Mutating a minibinder against a bacterial four helix bundle protein

The target is a four helix bundle protein from Bacteria candidate phyla.

Target sequence, possibly one domain of the protein: MFVFEKFPVYQLAEKLSRQIEDCVFNNPDIDFNIKNQLSRALTSITSNIAEGSGKFTGKDKKNFYIIARGSTHECVSLVKTLYNQKFINKEIYTSIYIDFETISKMLTGLIGAMMSR

Starting binder: NNEEVKEMSIDDLEDIVINIKATVKFAKSYKADADLAKSVIKKVSDKEIRKLIEEIVSILEELVEADGDKIEKLIKKADKKLDKLMKVLEKKQ

Modelled complex:
Amino acid sequence: MFVFEKFPVYQLAEKLSRQIEDCVFNNPDIDFNIKNQLSRALTSITSNIAEGSGKFTGKDKKNFYIIARGSTHECVSLVKTLYNQKFINKEIYTSIYIDFETISKMLTGLIGAMMSR
Amino acid sequence: NNEEVKEMSIDDLEDIVINIKATVKFAKSYKADADLAKSVIKKVSDKEIRKLIEEIVSILEELVEADGDKIEKLIKKADKKLDKLMKVLEKKQ
């Protein structure tokens, strides 16, 4: 098992990806292009955390964590679109929004730590 | 399951400390932080490093069960121990 697999930010991103699979990807009424964009953005969060974990310098790690945070924000935008289109209810949307906000704040903390290294 | 455990590298330990420091203030991370810290104890033979990790685990486990005014105090206590561990790791680098 790689150390990054145990990082809280990584575990929260994986949990959120499973929730989004259940409420978005398994819904055949949702547009394929939105599903595809959301899938790519979700994968980018975990992939960039893992890749940043594998770098030796704080500067290199920081760059990957910045990309992961950007992808987190992209996910929020796409989920908000689905909520506005009535594909997900308010309770589910609120839960997802809060979890992405937490991931963004965790990544901001990691980015700050890399800047002081 | 590798019970004959490889010594964890200083670089990996530093990454763990940084990740816990970045997440310890979020209630959703308390248990994951505690579990992460606990998972490395048997991978560290250095007595000074292992003792600090054990102290951090104790604080994080208390944080998992904490409520009210104790939470902020425990987060600050954990953060101070994480800073001390980071300094020890950097010295041994």

All structures and binding effects described here are computed predictions, with no experimental measurements behind them.

1. The binder's Asn19, in its first helix, rests against target Phe7. What does Asn19Gln, which lengthens the side chain by one carbon, do? Prediction: The mutation is expected to be harmless, with no real gain. Gln19 keeps Phe7, reaches target Leu110 and hydrogen-bonds to target Tyr65, so added contacts need not mean an advantage. The starting design remains the current lead.

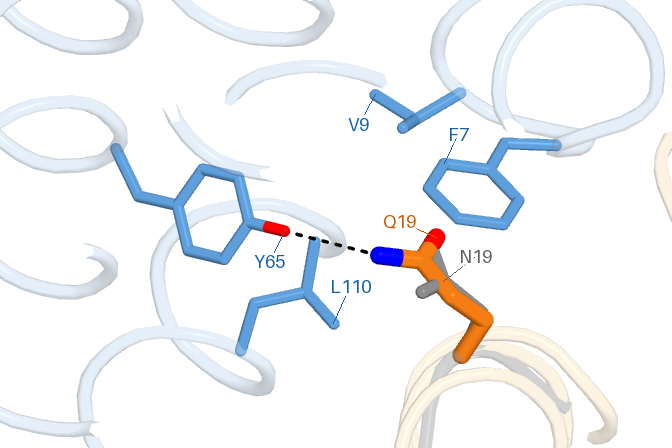
Asn19Gln, with the old side chain in gray, the new one in orange, and target Phe7, Tyr65 and Leu110 in blue. Dashes in these pictures mark polar contacts in a single prediction; the text follows the consensus of the predictions, so the two can differ.

2. Along the binder's second helix, Lys28 forms a salt bridge with target Asp99, Ala32 meets target Pro8, Asp33 grazes that proline, and Ser39 hydrogen-bonds to target Lys6. How do Lys28Leu, Ala32Gly, Asp33Ser and Ser39Arg fare together? Prediction: The variant comes out far behind, with no reliable placement on the target. The lost charge pair, a helix-loosening glycine or an arginine beside a lysine could each contribute.

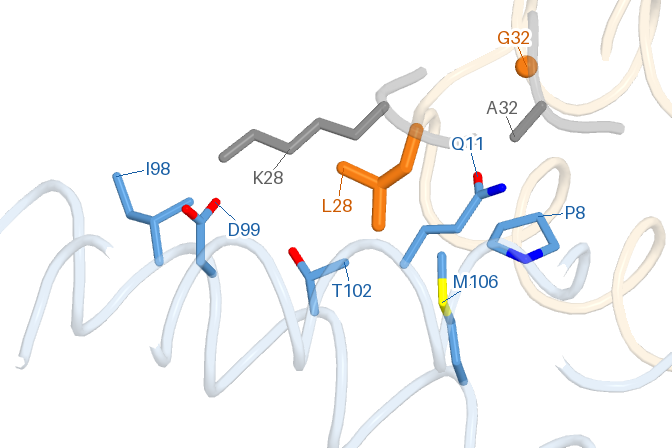
Lys28Leu and Ala32Gly, with target Pro8, Gln11, Asp99 and Thr102.

3. Binder Thr23 sits against target Pro8 and Met106, while Phe26, in the following loop, covers target Thr102, Lys105 and Met106. What comes of Thr23Leu with Phe26Leu? Prediction: The pair is expected to reduce affinity greatly. The modelled complex is too uncertain to read, but leucine may crowd position 23 or fail to replace the broad ring at 26.

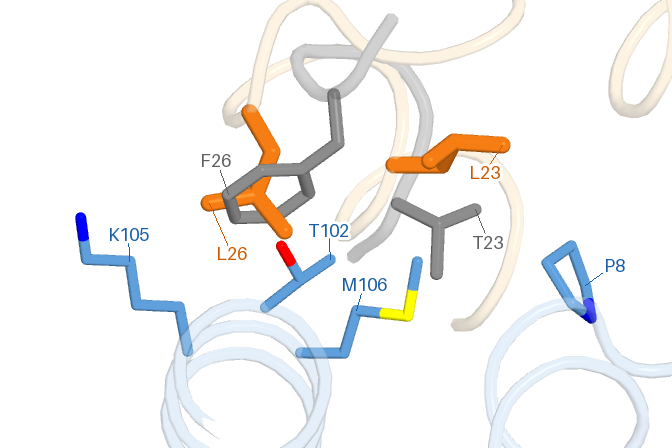
Phe26Leu and Thr23Leu, with target Pro8, Thr102, Lys105 and Met106.

4. Binder Ala32 touches only target Pro8. How does the larger side chain of Ala32Leu suit this spot? Prediction: The variant is a better predicted binder and becomes the current lead. Leu32 keeps Pro8 and extends to target Gln11 and Leu12, probably burying nonpolar surface that a methyl group cannot reach.

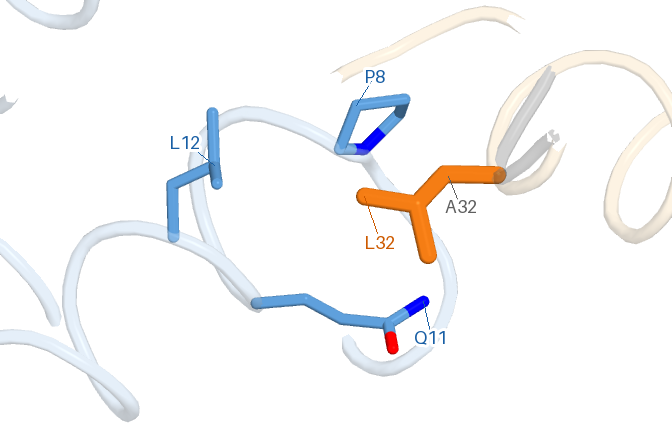
Ala32Leu, with target Pro8, Gln11 and Leu12.

5. Binder Ile16 contacts target Val3, and Ser39 contacts target Lys6, while Phe26 and Leu32 cover the patches around target Met106 and Pro8. What follows from Ile16Trp, Phe26Asn, Leu32Val and Ser39Tyr? Prediction: The combination is predicted to be severely damaging, and no dependable complex emerges. Shrinking two hydrophobic contacts while adding two bulky rings offers several possible causes, which cannot be separated here.

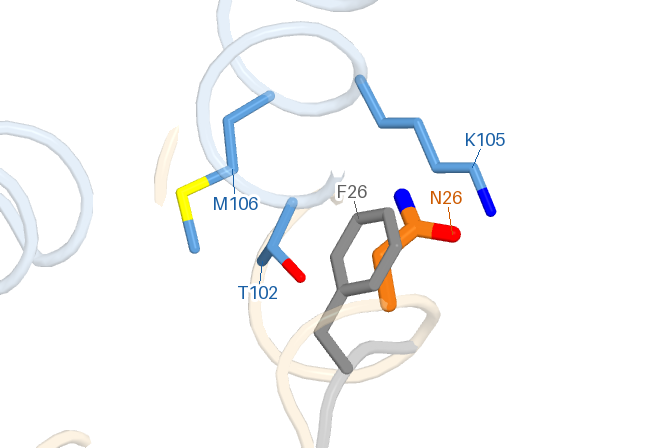
Phe26Asn, with target Thr102, Lys105 and Met106.

6. Leu36, in the binder's second helix, lies against target Lys6 and Phe7. What if Leu36Glu puts a negative charge there? Prediction: Affinity is expected to fall sharply. Glu36 touches Lys6 without forming a salt bridge and loses Phe7. Binder Ser39 also leaves Lys6, although Asp12 gains target Val3. The site seems to favor nonpolar contact with the lysine's carbon chain over a partner for its charge.

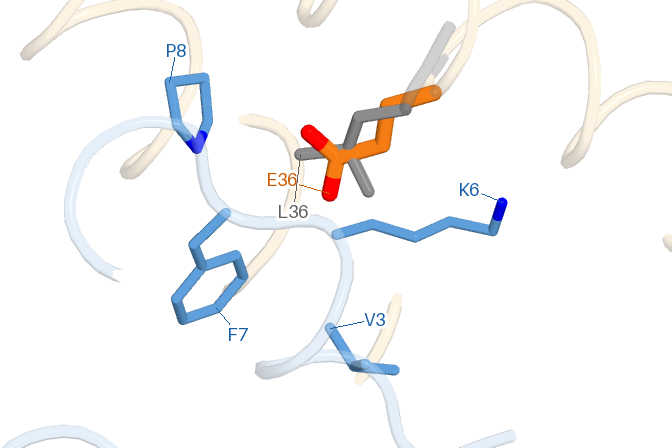
Leu36Glu, with target Val3, Lys6, Phe7 and Pro8.

7. Binder Leu32 spans target Pro8, Gln11 and Leu12. How does Leu32Gln, similar in size but polar, compare? Prediction: It comes out behind, so leucine stays. Gln32 retains only Pro8, which suggests that this position needs hydrophobic character as well as reach.

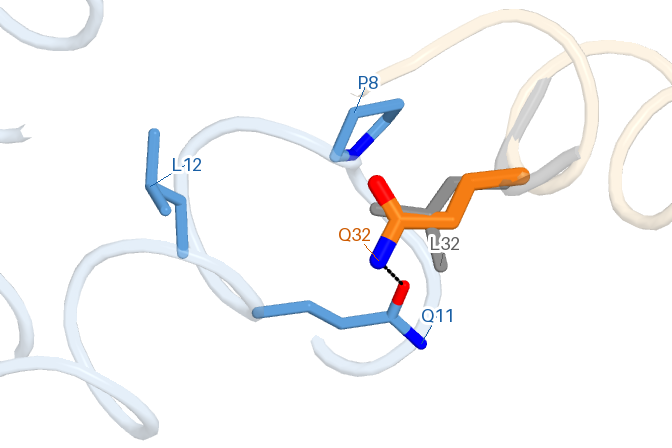
Leu32Gln, with target Pro8, Gln11 and Leu12.

8. Asp12, in the binder's first helix, has no lasting target contact in the current lead, and Ser39 leans on target Lys6. What do Asp12Glu and Ser39Phe bring? Prediction: Together they are expected to enhance affinity, and both are carried forward. Glu12 finds no steady partner, while Phe39 lies against Lys6. The ring may cover more of the lysine than serine does, but neither mutation is tested alone.

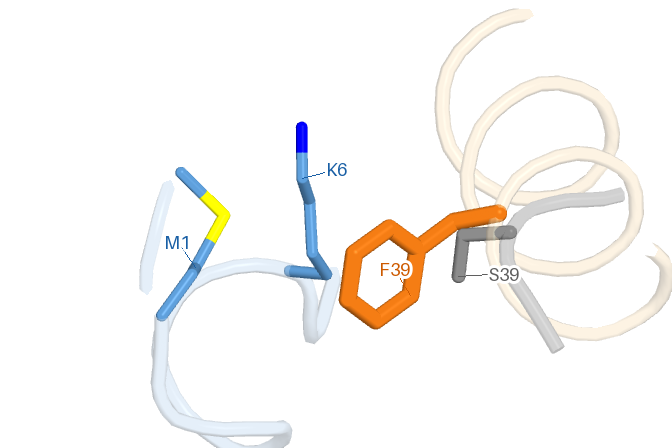
Ser39Phe, with target Met1 and Lys6.

9. Binder Asn19 meets target Phe7, Thr23 meets Pro8 and Met106, Asp33 skims Pro8, and Leu36 rests on Lys6. Where do Asn19Val, Thr23Tyr, Asp33Ser and Leu36Trp take the design? Prediction: This is a much poorer predicted binder, with no trustworthy bound arrangement. The large rings at 23 and 36 may not fit between the helices, though any of the four mutations could matter.

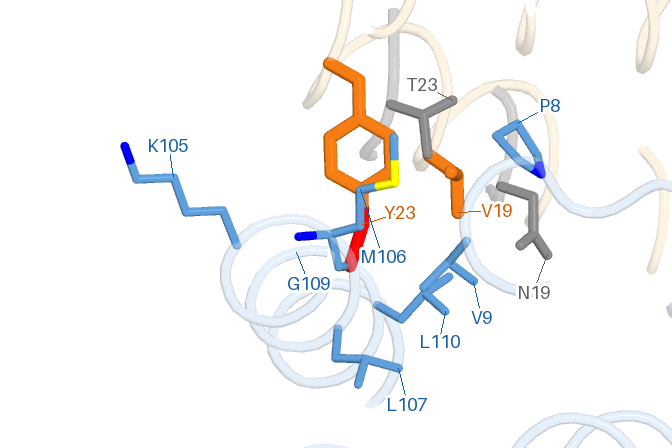
Thr23Tyr and Asn19Val, with target Pro8, Val9, Met106 and Leu110.

10. Met8, in a binder loop, only brushes target Val3. Does Met8Ile make a difference? Prediction: It is predicted to be tolerated, with about the same affinity, and is not kept. Ile8 touches Val3 just as lightly, although binder Asn19 gains target Leu110 and Leu36 gains target Phe7. So marginal a position probably cares little which of these hydrophobic residues it holds.

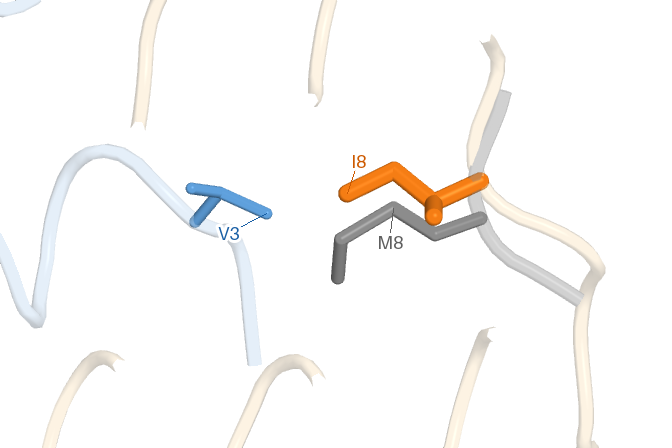
Met8Ile, with target Val3.

11. Binder Asp15, in the first helix, forms salt bridges with target Lys61 and Arg117. Leu32 covers target Pro8, Gln11 and Leu12, and Leu36 and Phe39 share target Lys6. What happens with Asp15Gly, Leu32Ile, Leu36Phe and Phe39Lys? Prediction: The set is predicted to be very harmful, and its position on the target is unresolved. Glycine cannot make the salt bridges and Lys39 may repel Lys6, but altered packing could also be responsible.

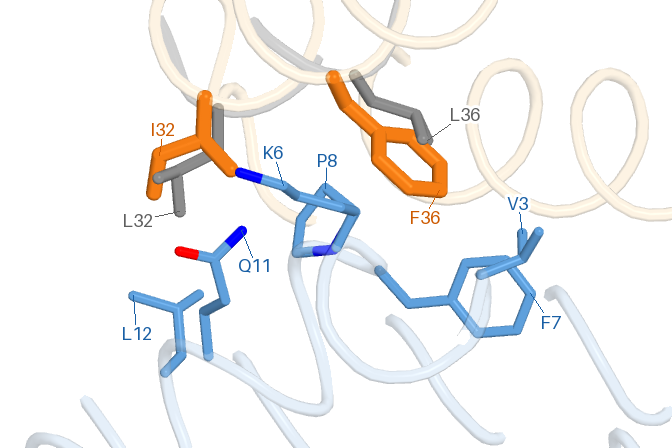
Leu36Phe and Leu32Ile, overlaid on the earlier design's pose, with target Lys6, Phe7, Pro8, Gln11 and Leu12.

12. Binder Leu36 rests on target Lys6. What is the effect of Leu36Ile, which keeps the size and moves the branch point? Prediction: The variant comes out far behind. Ile36 contacts target Lys6 and Pro8. Binder Glu12 and Asp15 gain target Val3 and Phe7, respectively, while Ala22 loses target Gly109. Branching next to the backbone may shift how the whole binder sits.

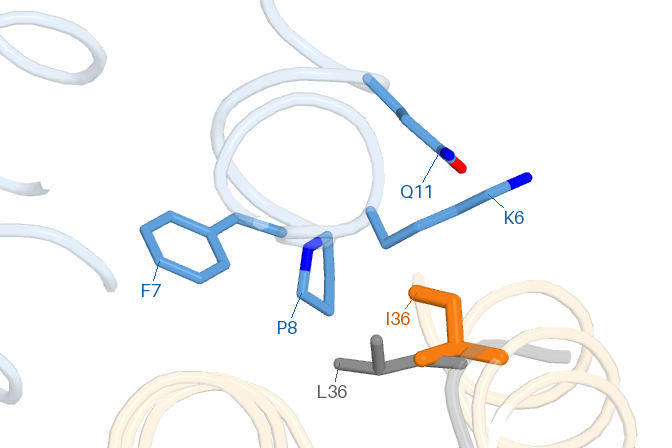
Leu36Ile, with target Lys6, Phe7, Pro8 and Gln11.

13. Binder Lys28 pairs with target Asp99, and its neighbor Ser29 lightly touches target Pro8 and Met106. How do Lys28Asn and Ser29Phe perform? Prediction: They are expected to reduce affinity substantially. Phe29 reaches target Leu12, Thr102 and Met106, but Asn28 holds no steady contact and binder Phe26 loses Thr102. The new ring may displace the existing one, or the missing salt bridge may outweigh the added packing.

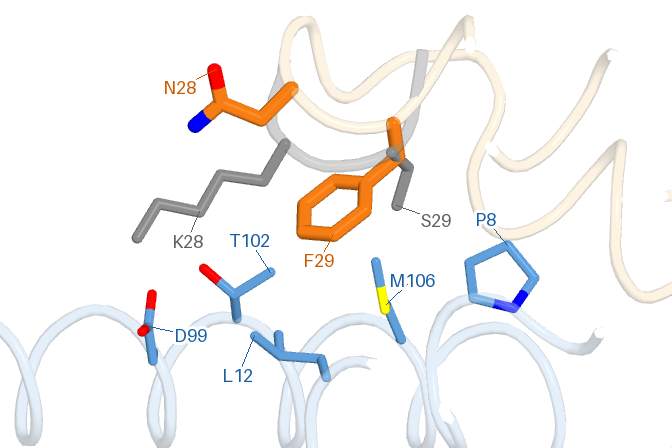
Ser29Phe and Lys28Asn, with target Leu12, Asp99, Thr102 and Met106.

14. Binder Asn19 still touches target Phe7, Lys28 pairs with Asp99, and Asp33 grazes Pro8. What about Asn19His, Lys28Gln and Asp33Asn? Prediction: The trio is predicted to be advantageous and enters the current lead. His19 adds target Leu110 and a hydrogen bond to Tyr65. Gln28 contacts target Leu12 and Thr102 and hydrogen-bonds to Asp99 and Thr102. Asn33 remains marginal, and binder Leu36 gains target Phe7. Since similar contacts from Gln19 bring no gain, Gln28 is a plausible contributor, though no variant isolates it.

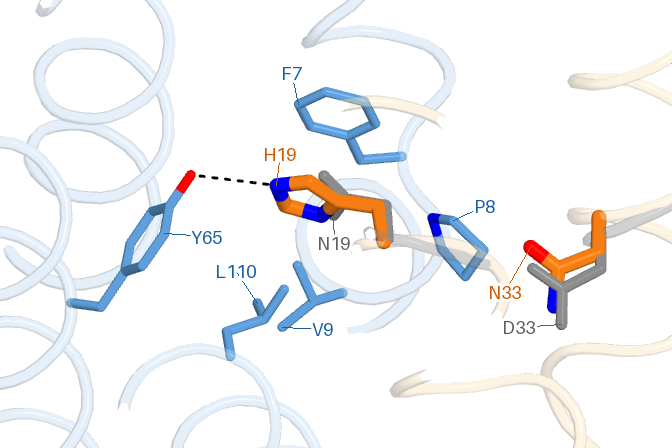
Asn19His and Asp33Asn, with target Phe7, Pro8, Tyr65 and Leu110.

15. Binder Leu36 now contacts both target Lys6 and Phe7. How does Leu36Ile fare in this setting? Prediction: It is a poorer predicted binder than the current lead. Ile36 keeps both partners, while binder Gln28 loses target Leu12. The local contacts do not explain the loss, but side-chain shape may again affect the wider fit.

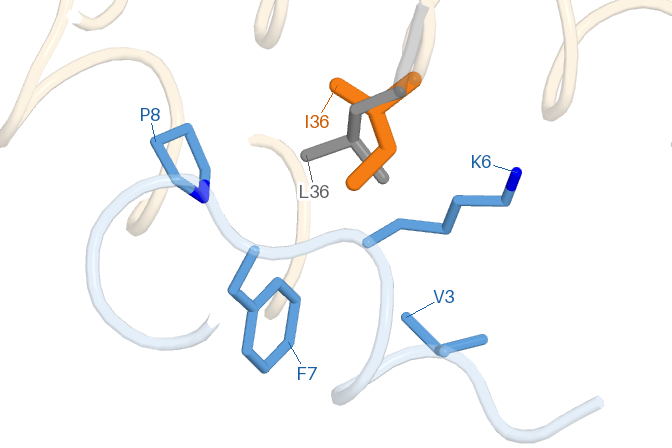
Leu36Ile, with target Val3, Lys6, Phe7 and Pro8.

16. Binder Ile18, in the first helix, lies against target Met114 and Arg117. His19 engages target Phe7, Tyr65 and Leu110, and Leu32 meets target Pro8 and Gln11. What results from Ile18Val, His19Asn and Leu32Phe? Prediction: The variant comes out about level, and the current lead stays. All three positions keep their packing partners, the Tyr65 hydrogen bond disappears, and binder Asn33 settles against Pro8. That bond looks dispensable, unless the other changes compensate.

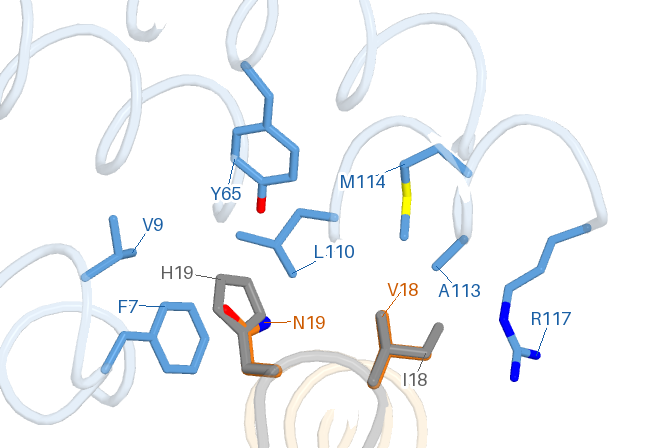
Ile18Val and His19Asn, with target Phe7, Tyr65, Leu110, Met114 and Arg117.

17. Binder Ile16 touches target Val3, and Thr23 touches target Pro8 and Met106. Glu72 and Lys92, in the binder's fourth helix, have no regular target partners. What do Ile16Val, Thr23Ala, Glu72Pro and Lys92Leu do? Prediction: The set is predicted to be helpful, and all four are kept. Ala23 retains both partners, Val16 only skims target Val3 and Phe7, and binder Ser29 loses its packing against Pro8. A smaller residue at 23 may let the helices sit more comfortably, but the contacts do not show which mutation helps.

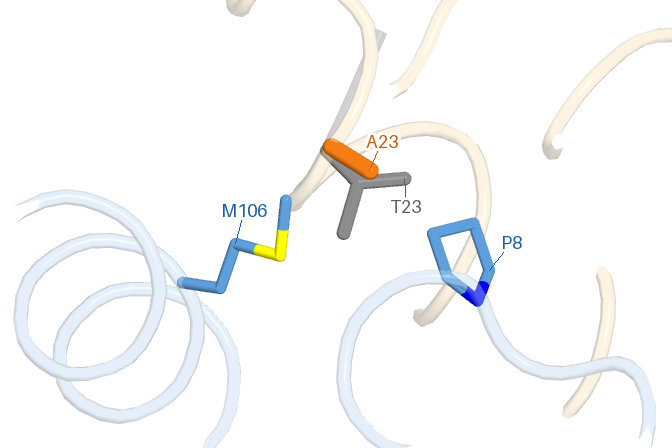
Thr23Ala, with target Pro8 and Met106.

Variant 17 is the best overall and a far better predicted binder than the starting design. It carries Asp12Glu, Ile16Val, Asn19His, Thr23Ala, Lys28Gln, Ala32Leu, Asp33Asn, Ser39Phe, Glu72Pro and Lys92Leu.

Final binder: NNEEVKEMSIDELEDVVIHIKAAVKFAQSYKLNADLAKFVIKKVSDKEIRKLIEEIVSILEELVEADGDKIPKLIKKADKKLDKLMKVLEKLQ

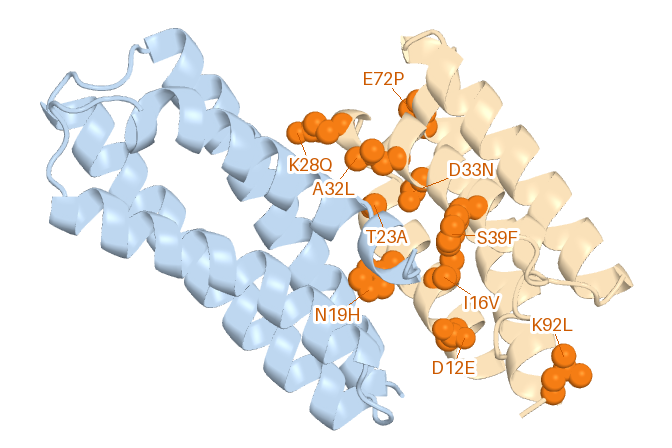
The final complex, with the target in pale blue, the binder in pale orange, and side chains that differ from the start as orange spheres.

What, then, does this target want from a binder? The predictions most clearly favor two leucines on the second helix: Leu32 against target Pro8, Gln11 and Leu12, and Leu36 against target Lys6 and Phe7. With support only from combined mutations, they also favor an aromatic Phe39 over target Met1, Val3 and Lys6, a small Ala23 against target Pro8 and Met106, and a long polar Gln28 reaching target Asp99 and Thr102.

The confidently modelled final interface also keeps the binder's Phe26 ring over target Thr102, Lys105 and Met106. On the first helix, nonpolar Ile18 and Ala22 cover the target from Leu110 to Arg117, and His19 meets target Phe7, where amide side chains also seem acceptable. Acidic binder residues supply salt bridges, Asp15 to target Lys61, and Glu14 and Glu90 to target Arg117.

The predictions disfavor glutamine at 32 and either glutamate or isoleucine at 36. Replacing Phe26, adding bulk at 23 or 29, and putting glycine in the interface helices also look best avoided, although these changes appear only alongside others.